User: What chemical problem does this site pose for a binder? The target is a DUF4032 domain-containing protein from unclassified Spirochaetota, possibly just one domain of it, and the design is an 83-residue minibinder.

Target: MDFFGATMKCFNLKDEIDAVIKEILDYKWLESEKAGHDIGMSRAAREWINSYYDEWFHYNCERFLDENHSKRSHSV

Starting design: KKKKKKRKSHFSELLSRLELEEEEEEDSDEERAARALDISKADKRIILHIMMITFQNKIERFKRVNPRQIKRQFREIYREYMQ

Co-folded model of the target and the binder:
């Protein structure tokens, strides 16, 4: 079966990065509350990505593999 | 975490009021969205840089996506964040 690559889906990297930013911001906010000071974005991003990104990606990558979708939902 | 009601009835009633106000506000979703929208470009650049390094390793293992299209998307987002 040589056509496995022909079934590749569109990966919406912009949406994935936006979602990761939200996760890191949430992590930063929570960890800064625990620390009693702003831990900074650089530290929050490194800690979150080192600790959680692999699992997060495993459970979430399918949301960004759209066959035919622009991902333009603004509704609440 | 509503499993632990306290044995003091007056204090327990105050805690129930506080828990109800938290649920009524629904601030976990809307507040998170508002905070995510208010991020500086410098912070976005830091995250993008780390993602570029980390994500390359992931996409090689995730054979269901085209790496050339991913590289194009990274360039477009990088340009957007740097301007």
């Amino acid at each position: 079966m040589d056509f496995f690559g022909a079934t590749m889906k569109c990966f919406n990297l912009k949406d994935e990065i936006d979602a990761v930013i939200k996760e890191i911001l949430d992590y930063k906010w929570l960890e800064s509350e625990k620390a009693g000071h702003d831990i900074g974005m650089s530290r929050a991003a490194r800690e979150w990505i080192n600790s959680y990104y692999d699992e997060w990606f495993h459970y979430n990558c399918e949301r960004f593999l759209d066959e035919n979708h622009s991902k333009r939902s603004h509704s609440v | 975490k509503k499993k632990k009601k306290k044995r003091k009835s007056h204090f327990s009633e105050l805690l129930s009021r506080l828990e109800l106000e938290e649920e009524e506000e629904e601030d976990s979703d809307e507040e998170r969205a508002a905070r995510a929208l208010d991020i500086s470009k410098a912070d976005k650049r830091i995250i993008l840089h780390i993602m570029m390094i980390t994500f390359q390793n992931k996409i090689e293992r995730f054979k269901r996506v085209n790496p050339r299209q991913i590289k194009r998307q990274f360039r477009e987002i990088y340009r957007e964040y740097m301007q």

Expert: The binder has to cover a largely helical surface where greasy side chains, including the target's F11, L13, I21 and F57, lie among charged ones such as K14, E16 and D54. Burying hydrocarbon is generally favorable, while burying a charge without a partner is costly. All structures and outcomes here are computed predictions, not measurements.

User: Round 1 changes the binder's K to Y at position 3, in helix 1. What happens?

Expert: Predicted affinity stays about level. Neither side chain keeps a contact with the target, although the binder shifts and its N66 meets target M8. The starting design remains the template, the best design so far, on which each round builds.

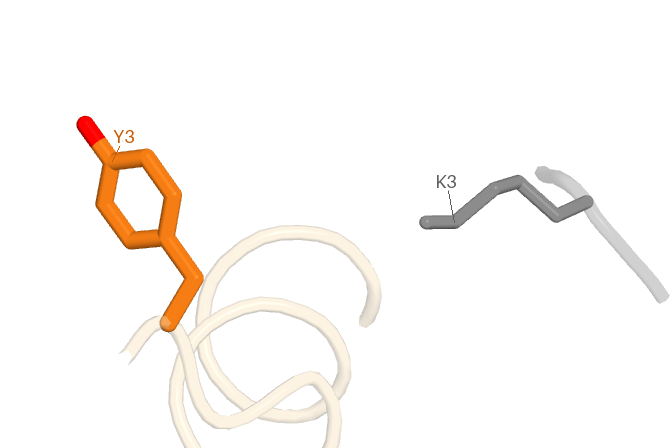
K to Y at position 3, with the old binder overlaid on the new pose, the old side chain gray and the new orange; target residues, blue in close-ups, are too distant to appear. Here and below, any dashes link polar atoms that lie close in one sampled model; the discussion ignores those that don't recur across predictions.

User: What about K to Y at both positions 44 and 58, in helix 4?

Expert: The pair gives a predicted loss. In the template, K44 only grazes target I21, while K58 lies against target Y53 and F57 and forms a salt bridge with D54. The variant cannot be placed reliably. Losing that charge pair may matter, but the two substitutions cannot be separated.

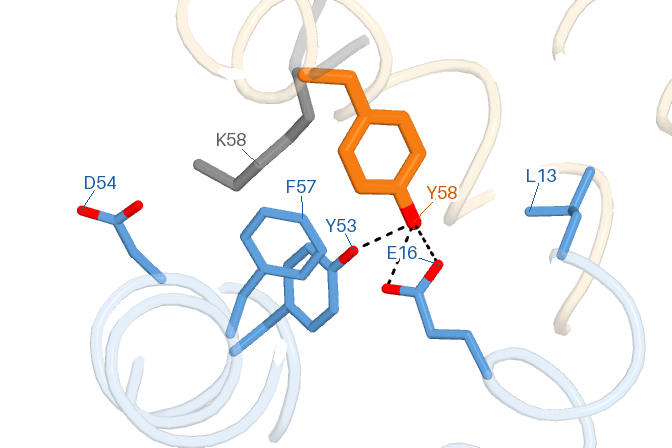
K to Y at position 58, with target Y53, D54 and F57.

User: And K to R at position 58 alone?

Expert: The modelled interaction is about as strong as before, so K stays. Arginine keeps the salt bridge to target D54 but gives up the packing against Y53 and F57, suggesting that charge is the more useful feature here.

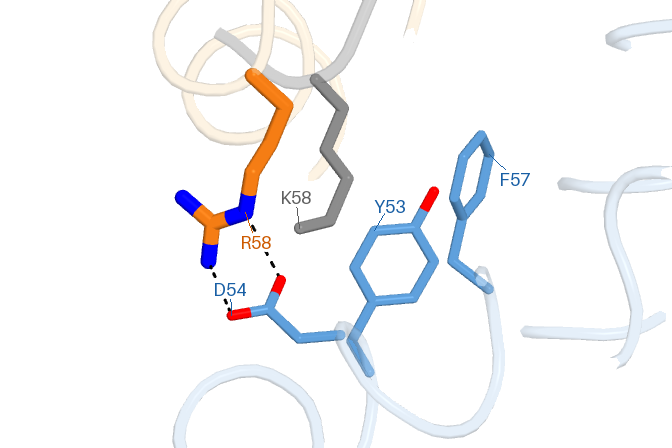
K to R at position 58, beside target Y53, D54 and F57.

User: Round 4 changes F to N at position 62, in the loop after helix 4.

Expert: That makes a poorer predicted binder. The phenylalanine rests against target L65, whereas with small, polar asparagine no dependable arrangement of the complex emerges. The ring may serve as a hydrophobic anchor.

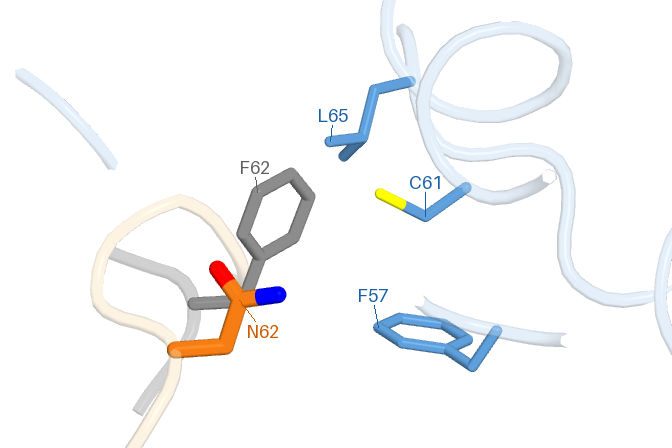
F to N at position 62, with target F57, C61 and L65.

User: How does V to I at position 65, in the same loop, fare?

Expert: Predicted affinity hardly moves, and the template stands. Valine touches target F11, and the longer isoleucine reaches target L65 too. The binder shifts, bringing its N66 against target M8, but the extra contact yields no evident benefit.

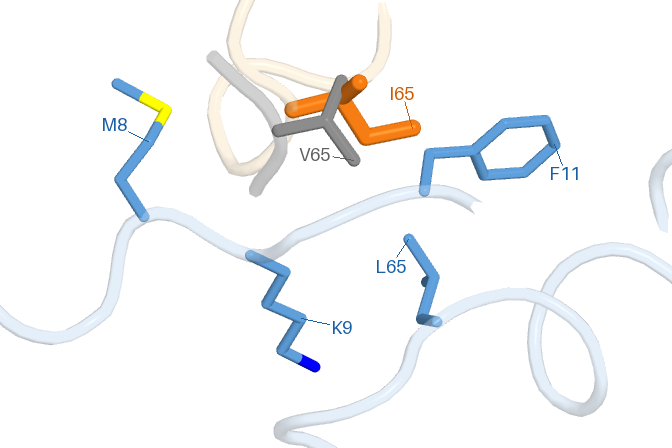
V to I at position 65, near target M8, F11 and L65.

User: Round 6 combines K to M at position 4, in helix 1, with I to L at position 70, in helix 5.

Expert: The predicted gain is large, and both substitutions enter the template. Position 4 has no lasting contact either way, and position 70 meets target F11 before and after. However, the binder resettles: its I46 gains target M41 and its I50 gains V20 and I24, while its D43 loses M41 and its I47 loses I24 and M41. Leucine's different branching might let helix 4 seat better, but neither substitution can take the credit alone.

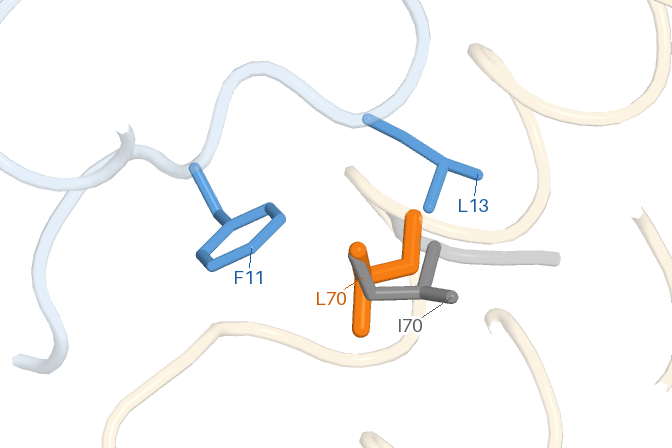
I to L at position 70, with target F11 and L13.

User: What of H to A at position 10, in helix 2, with F to Y at position 55, in helix 4?

Expert: Predicted affinity falls sharply. Position 10 holds no contact in either form. Binder F55 only brushes target L13, while tyrosine lies against L13 and Y53 and hydrogen bonds to E16, with the binder docked differently. Accommodating the hydroxyl may disturb a better fit, though this pair does not isolate it.

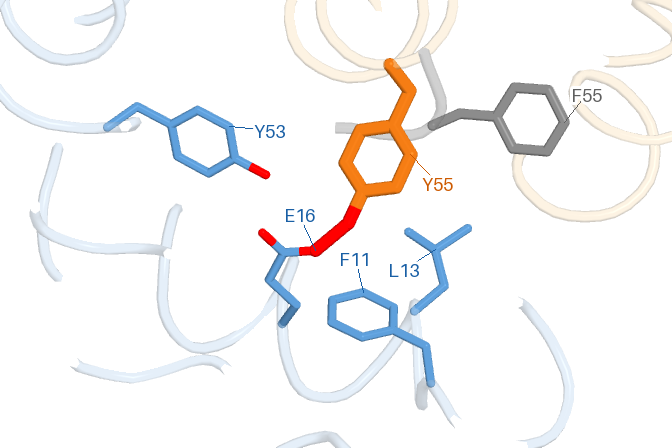
F to Y at position 55, among target L13, E16 and Y53.

User: Round 8 changes F to A at position 62 and E to K at position 80, in helix 5.

Expert: The modelled interaction gets much weaker. The template's F62 nestles among target F11, F57, C61 and L65, and alanine keeps none of those contacts. Binder E80 forms a salt bridge with target K14, which lysine turns into a meeting of positive charges. Either change could plausibly hurt.

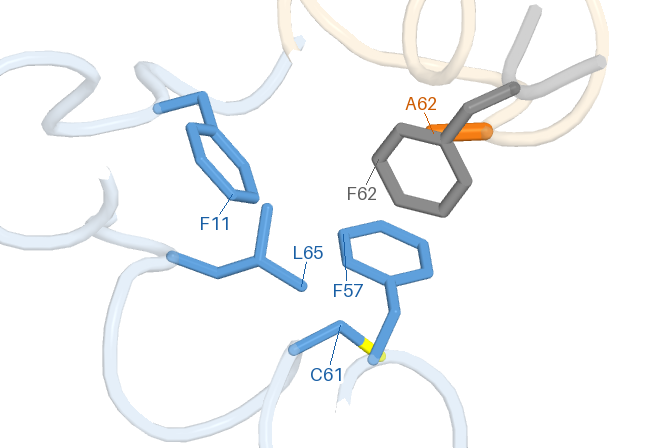
F to A at position 62, with target F11, F57, C61 and L65.

User: And H to K at position 10 with L to Y at position 70?

Expert: This is a far poorer predicted binder. Position 10 still has no stable partner. Tyrosine meets target F11 as leucine does, but the binder moves, and its F62 loses target F11 and L65. New contacts from binder R61 to target F57 and binder Y81 to target I21 apparently do not compensate. The bulkier ring may crowd this corner.

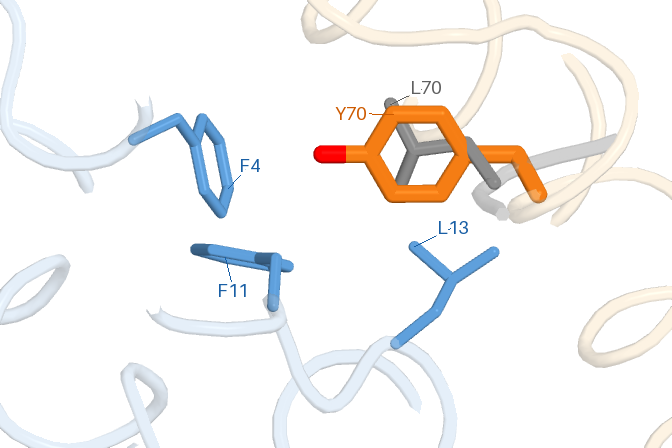
L to Y at position 70, near target F4, F11 and L13.

User: Round 10 changes two loop residues, F to W at position 62 and R to K at position 64.

Expert: There is no appreciable predicted change, and neither is kept. Tryptophan covers the same target residues as phenylalanine, consistent with a patch that suits large aromatic rings. Lysine loses the arginine's salt bridge to target E62 but also escapes the like charge of target K9, effects that may cancel.

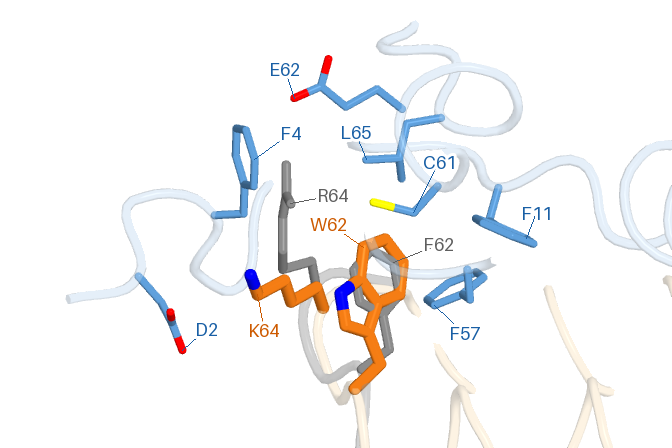
F to W at position 62 and R to K at position 64, with target F11, F57, E62 and L65.

User: What about H to L at position 10 with I to L at position 39, in the loop after helix 3?

Expert: Predicted affinity is much the same, so the template holds. Position 10 remains unengaged. The binder shifts and its residue 39 loses target I21, which suggests that this contact is dispensable.

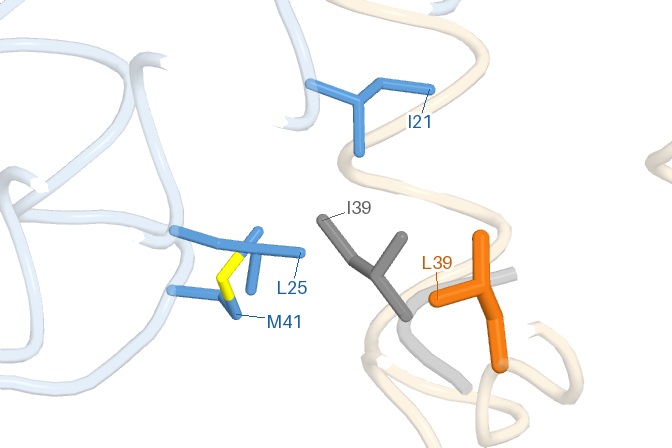
I to L at position 39, near target I21, L25 and M41.

User: Round 12 takes F to Y at position 55 by itself.

Expert: The modelled interaction gets weaker. In place of a glancing contact with target L13, tyrosine presses against F4 and L13 and hydrogen bonds to E16. Meanwhile, binder I46 and I50 lose the contacts acquired in round 6, and the earlier ones return. The new hydrogen bond seems to come at the price of how helix 4 sits.

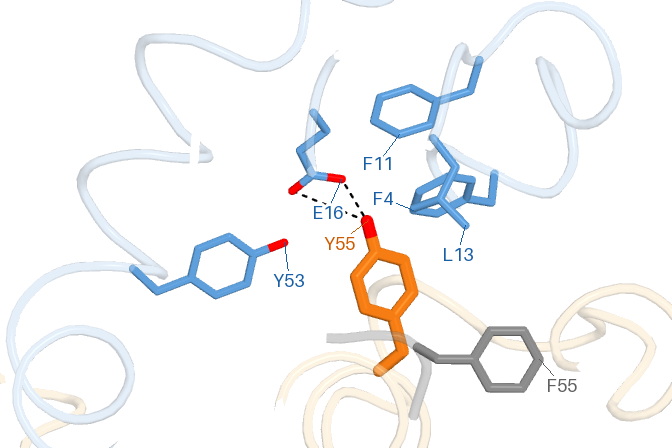
F to Y at position 55, with the old binder overlaid on the new pose, beside target F4, L13 and E16.

User: What does T to L at position 54, in helix 4, do?

Expert: It brings a large predicted loss. Threonine fits against target E16, I17 and Y53, while leucine keeps Y53 and trades the others for V20. The binder shifts, its N57 loses a hydrogen bond to target Y53, and its K58 leaves target F11. Leucine is probably too bulky for this partly polar spot.

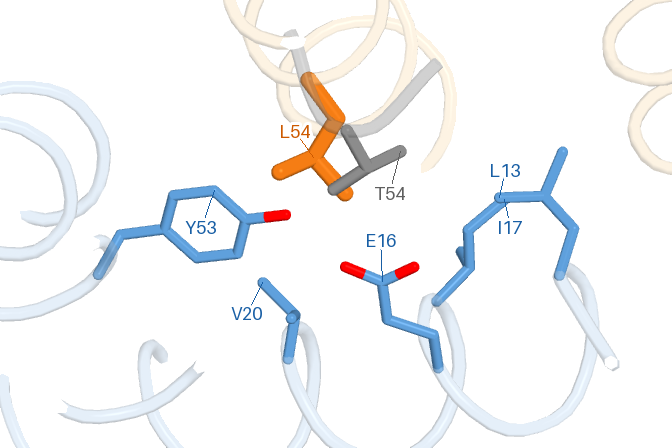
T to L at position 54, among target E16, I17, V20 and Y53.

User: Round 14 changes K to T at position 2 and A to V at position 42, both in loops.

Expert: Predicted affinity rises, and the template takes both. Neither position holds a persistent target contact before or after, so the contacts do not explain the gain.

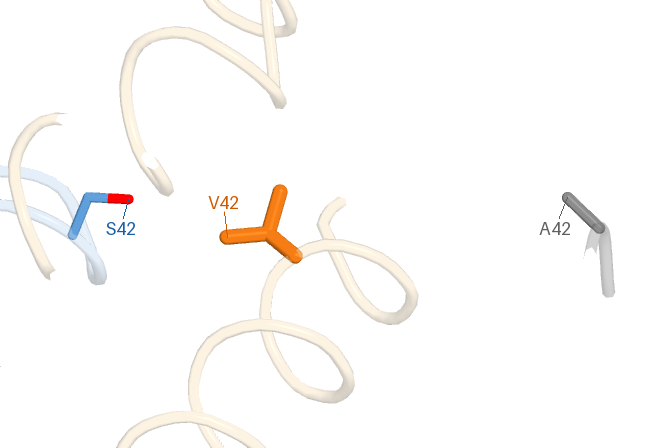
A to V at position 42, with the old binder overlaid on the new pose, near target S42.

User: And S to P at position 12, in helix 2, together with T to L at position 54?

Expert: The result is a poorer predicted binder. Position 12 engages the target in neither form. Leucine again exchanges target E16 and I17 for V20, and despite new contacts elsewhere, binder I46, I50 and I53 lose target S42, V20 and Y53, respectively. Proline can disrupt a helix, but round 13 suggests that leucine is enough to explain a loss.

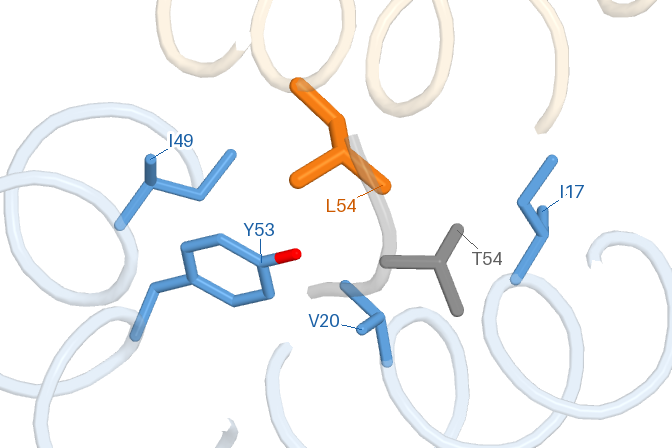
T to L at position 54, with the old binder overlaid on the new pose, beside target I17, V20 and Y53.

User: Round 16 returns to K to Y at position 3, on the current template.

Expert: This time it is a better predicted binder and becomes the template. Where lysine has no regular partner, tyrosine lies against target Y27 and W48 and hydrogen bonds to E23 and W48, using both its ring and its polar character. Binder R7 also gains a salt bridge to target E23. Since the same substitution makes no difference in round 1, the intervening changes presumably bring helix 1 within reach.

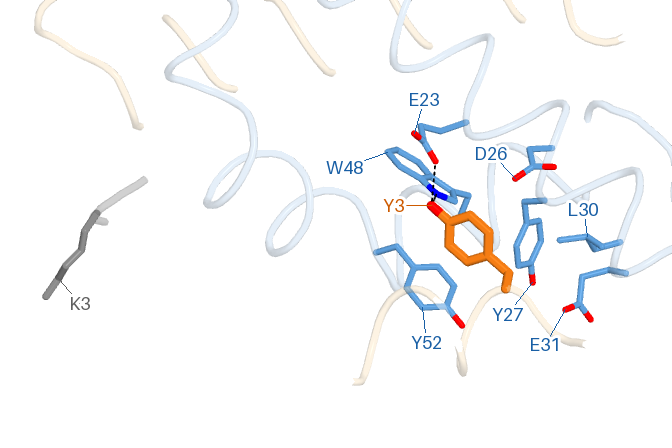
K to Y at position 3, with the old binder overlaid on the new pose, near target E23, Y27 and W48.

User: How does T to L at position 54 fare on this template?

Expert: Predicted affinity falls steeply. Leucine again leaves target E16 and I17 for V20, and binder I46, I50 and I53 lose the same contacts as in round 15. Binder I39 picks up target D18 and K22, but that appears a poor exchange for displacing helix 4.

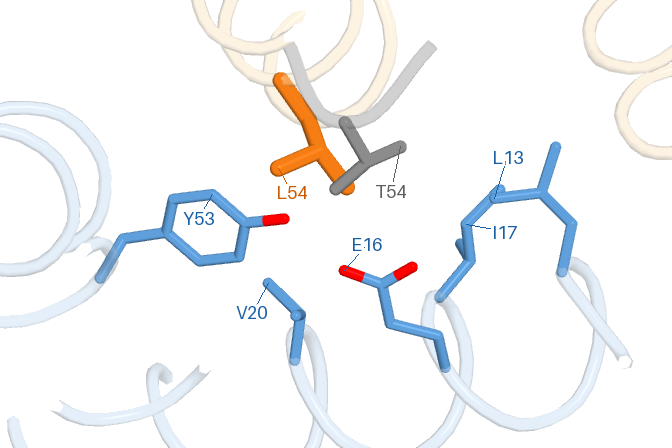
T to L at position 54, with target E16, I17, V20 and Y53.

User: Which design comes out best overall?

Expert: The round 16 design, a far better predicted binder than the start, with a confidently modelled interface. It carries K to T at position 2, K to Y at 3, K to M at 4, A to V at 42 and I to L at 70.

Final design: KTYMKKRKSHFSELLSRLELEEEEEEDSDEERAARALDISKVDKRIILHIMMITFQNKIERFKRVNPRQLKRQFREIYREYMQ

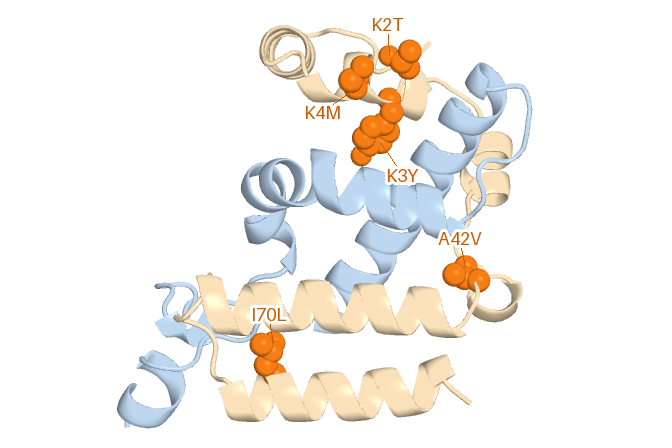
The whole final complex, with the target pale blue, the binder pale orange and side chains that differ from the start as orange spheres.

User: So what does this target want from a binder?

Expert: The predictions favor a closely seated helix 4. Its hydrophobic I46, I50 and I53 cover target M41, V20, I24 and Y53, with a compact threonine at position 54 and a hydrogen-bonding asparagine at 57. Position 58 appears to suit a positive charge, which in the final model pairs with target E16.

Beyond that helix, they favor a large aromatic at position 62, against target F11, F57 and L65. In helix 5, aliphatic L70 and I77 cover target L13, while binder E80 pairs with target K14. Tyrosine at position 3 adds a patch on target E23, Y27 and W48, though it helps only on the later template.

They disfavor leucine at 54, tyrosine at 55 and asparagine at 62. Alanine at 62, tyrosine at 58 or 70 and lysine at 80 also look unwise, although each appears only alongside another substitution. In these models, an added hydrogen bond or a bigger hydrophobic group does not pay when it unseats helix 4.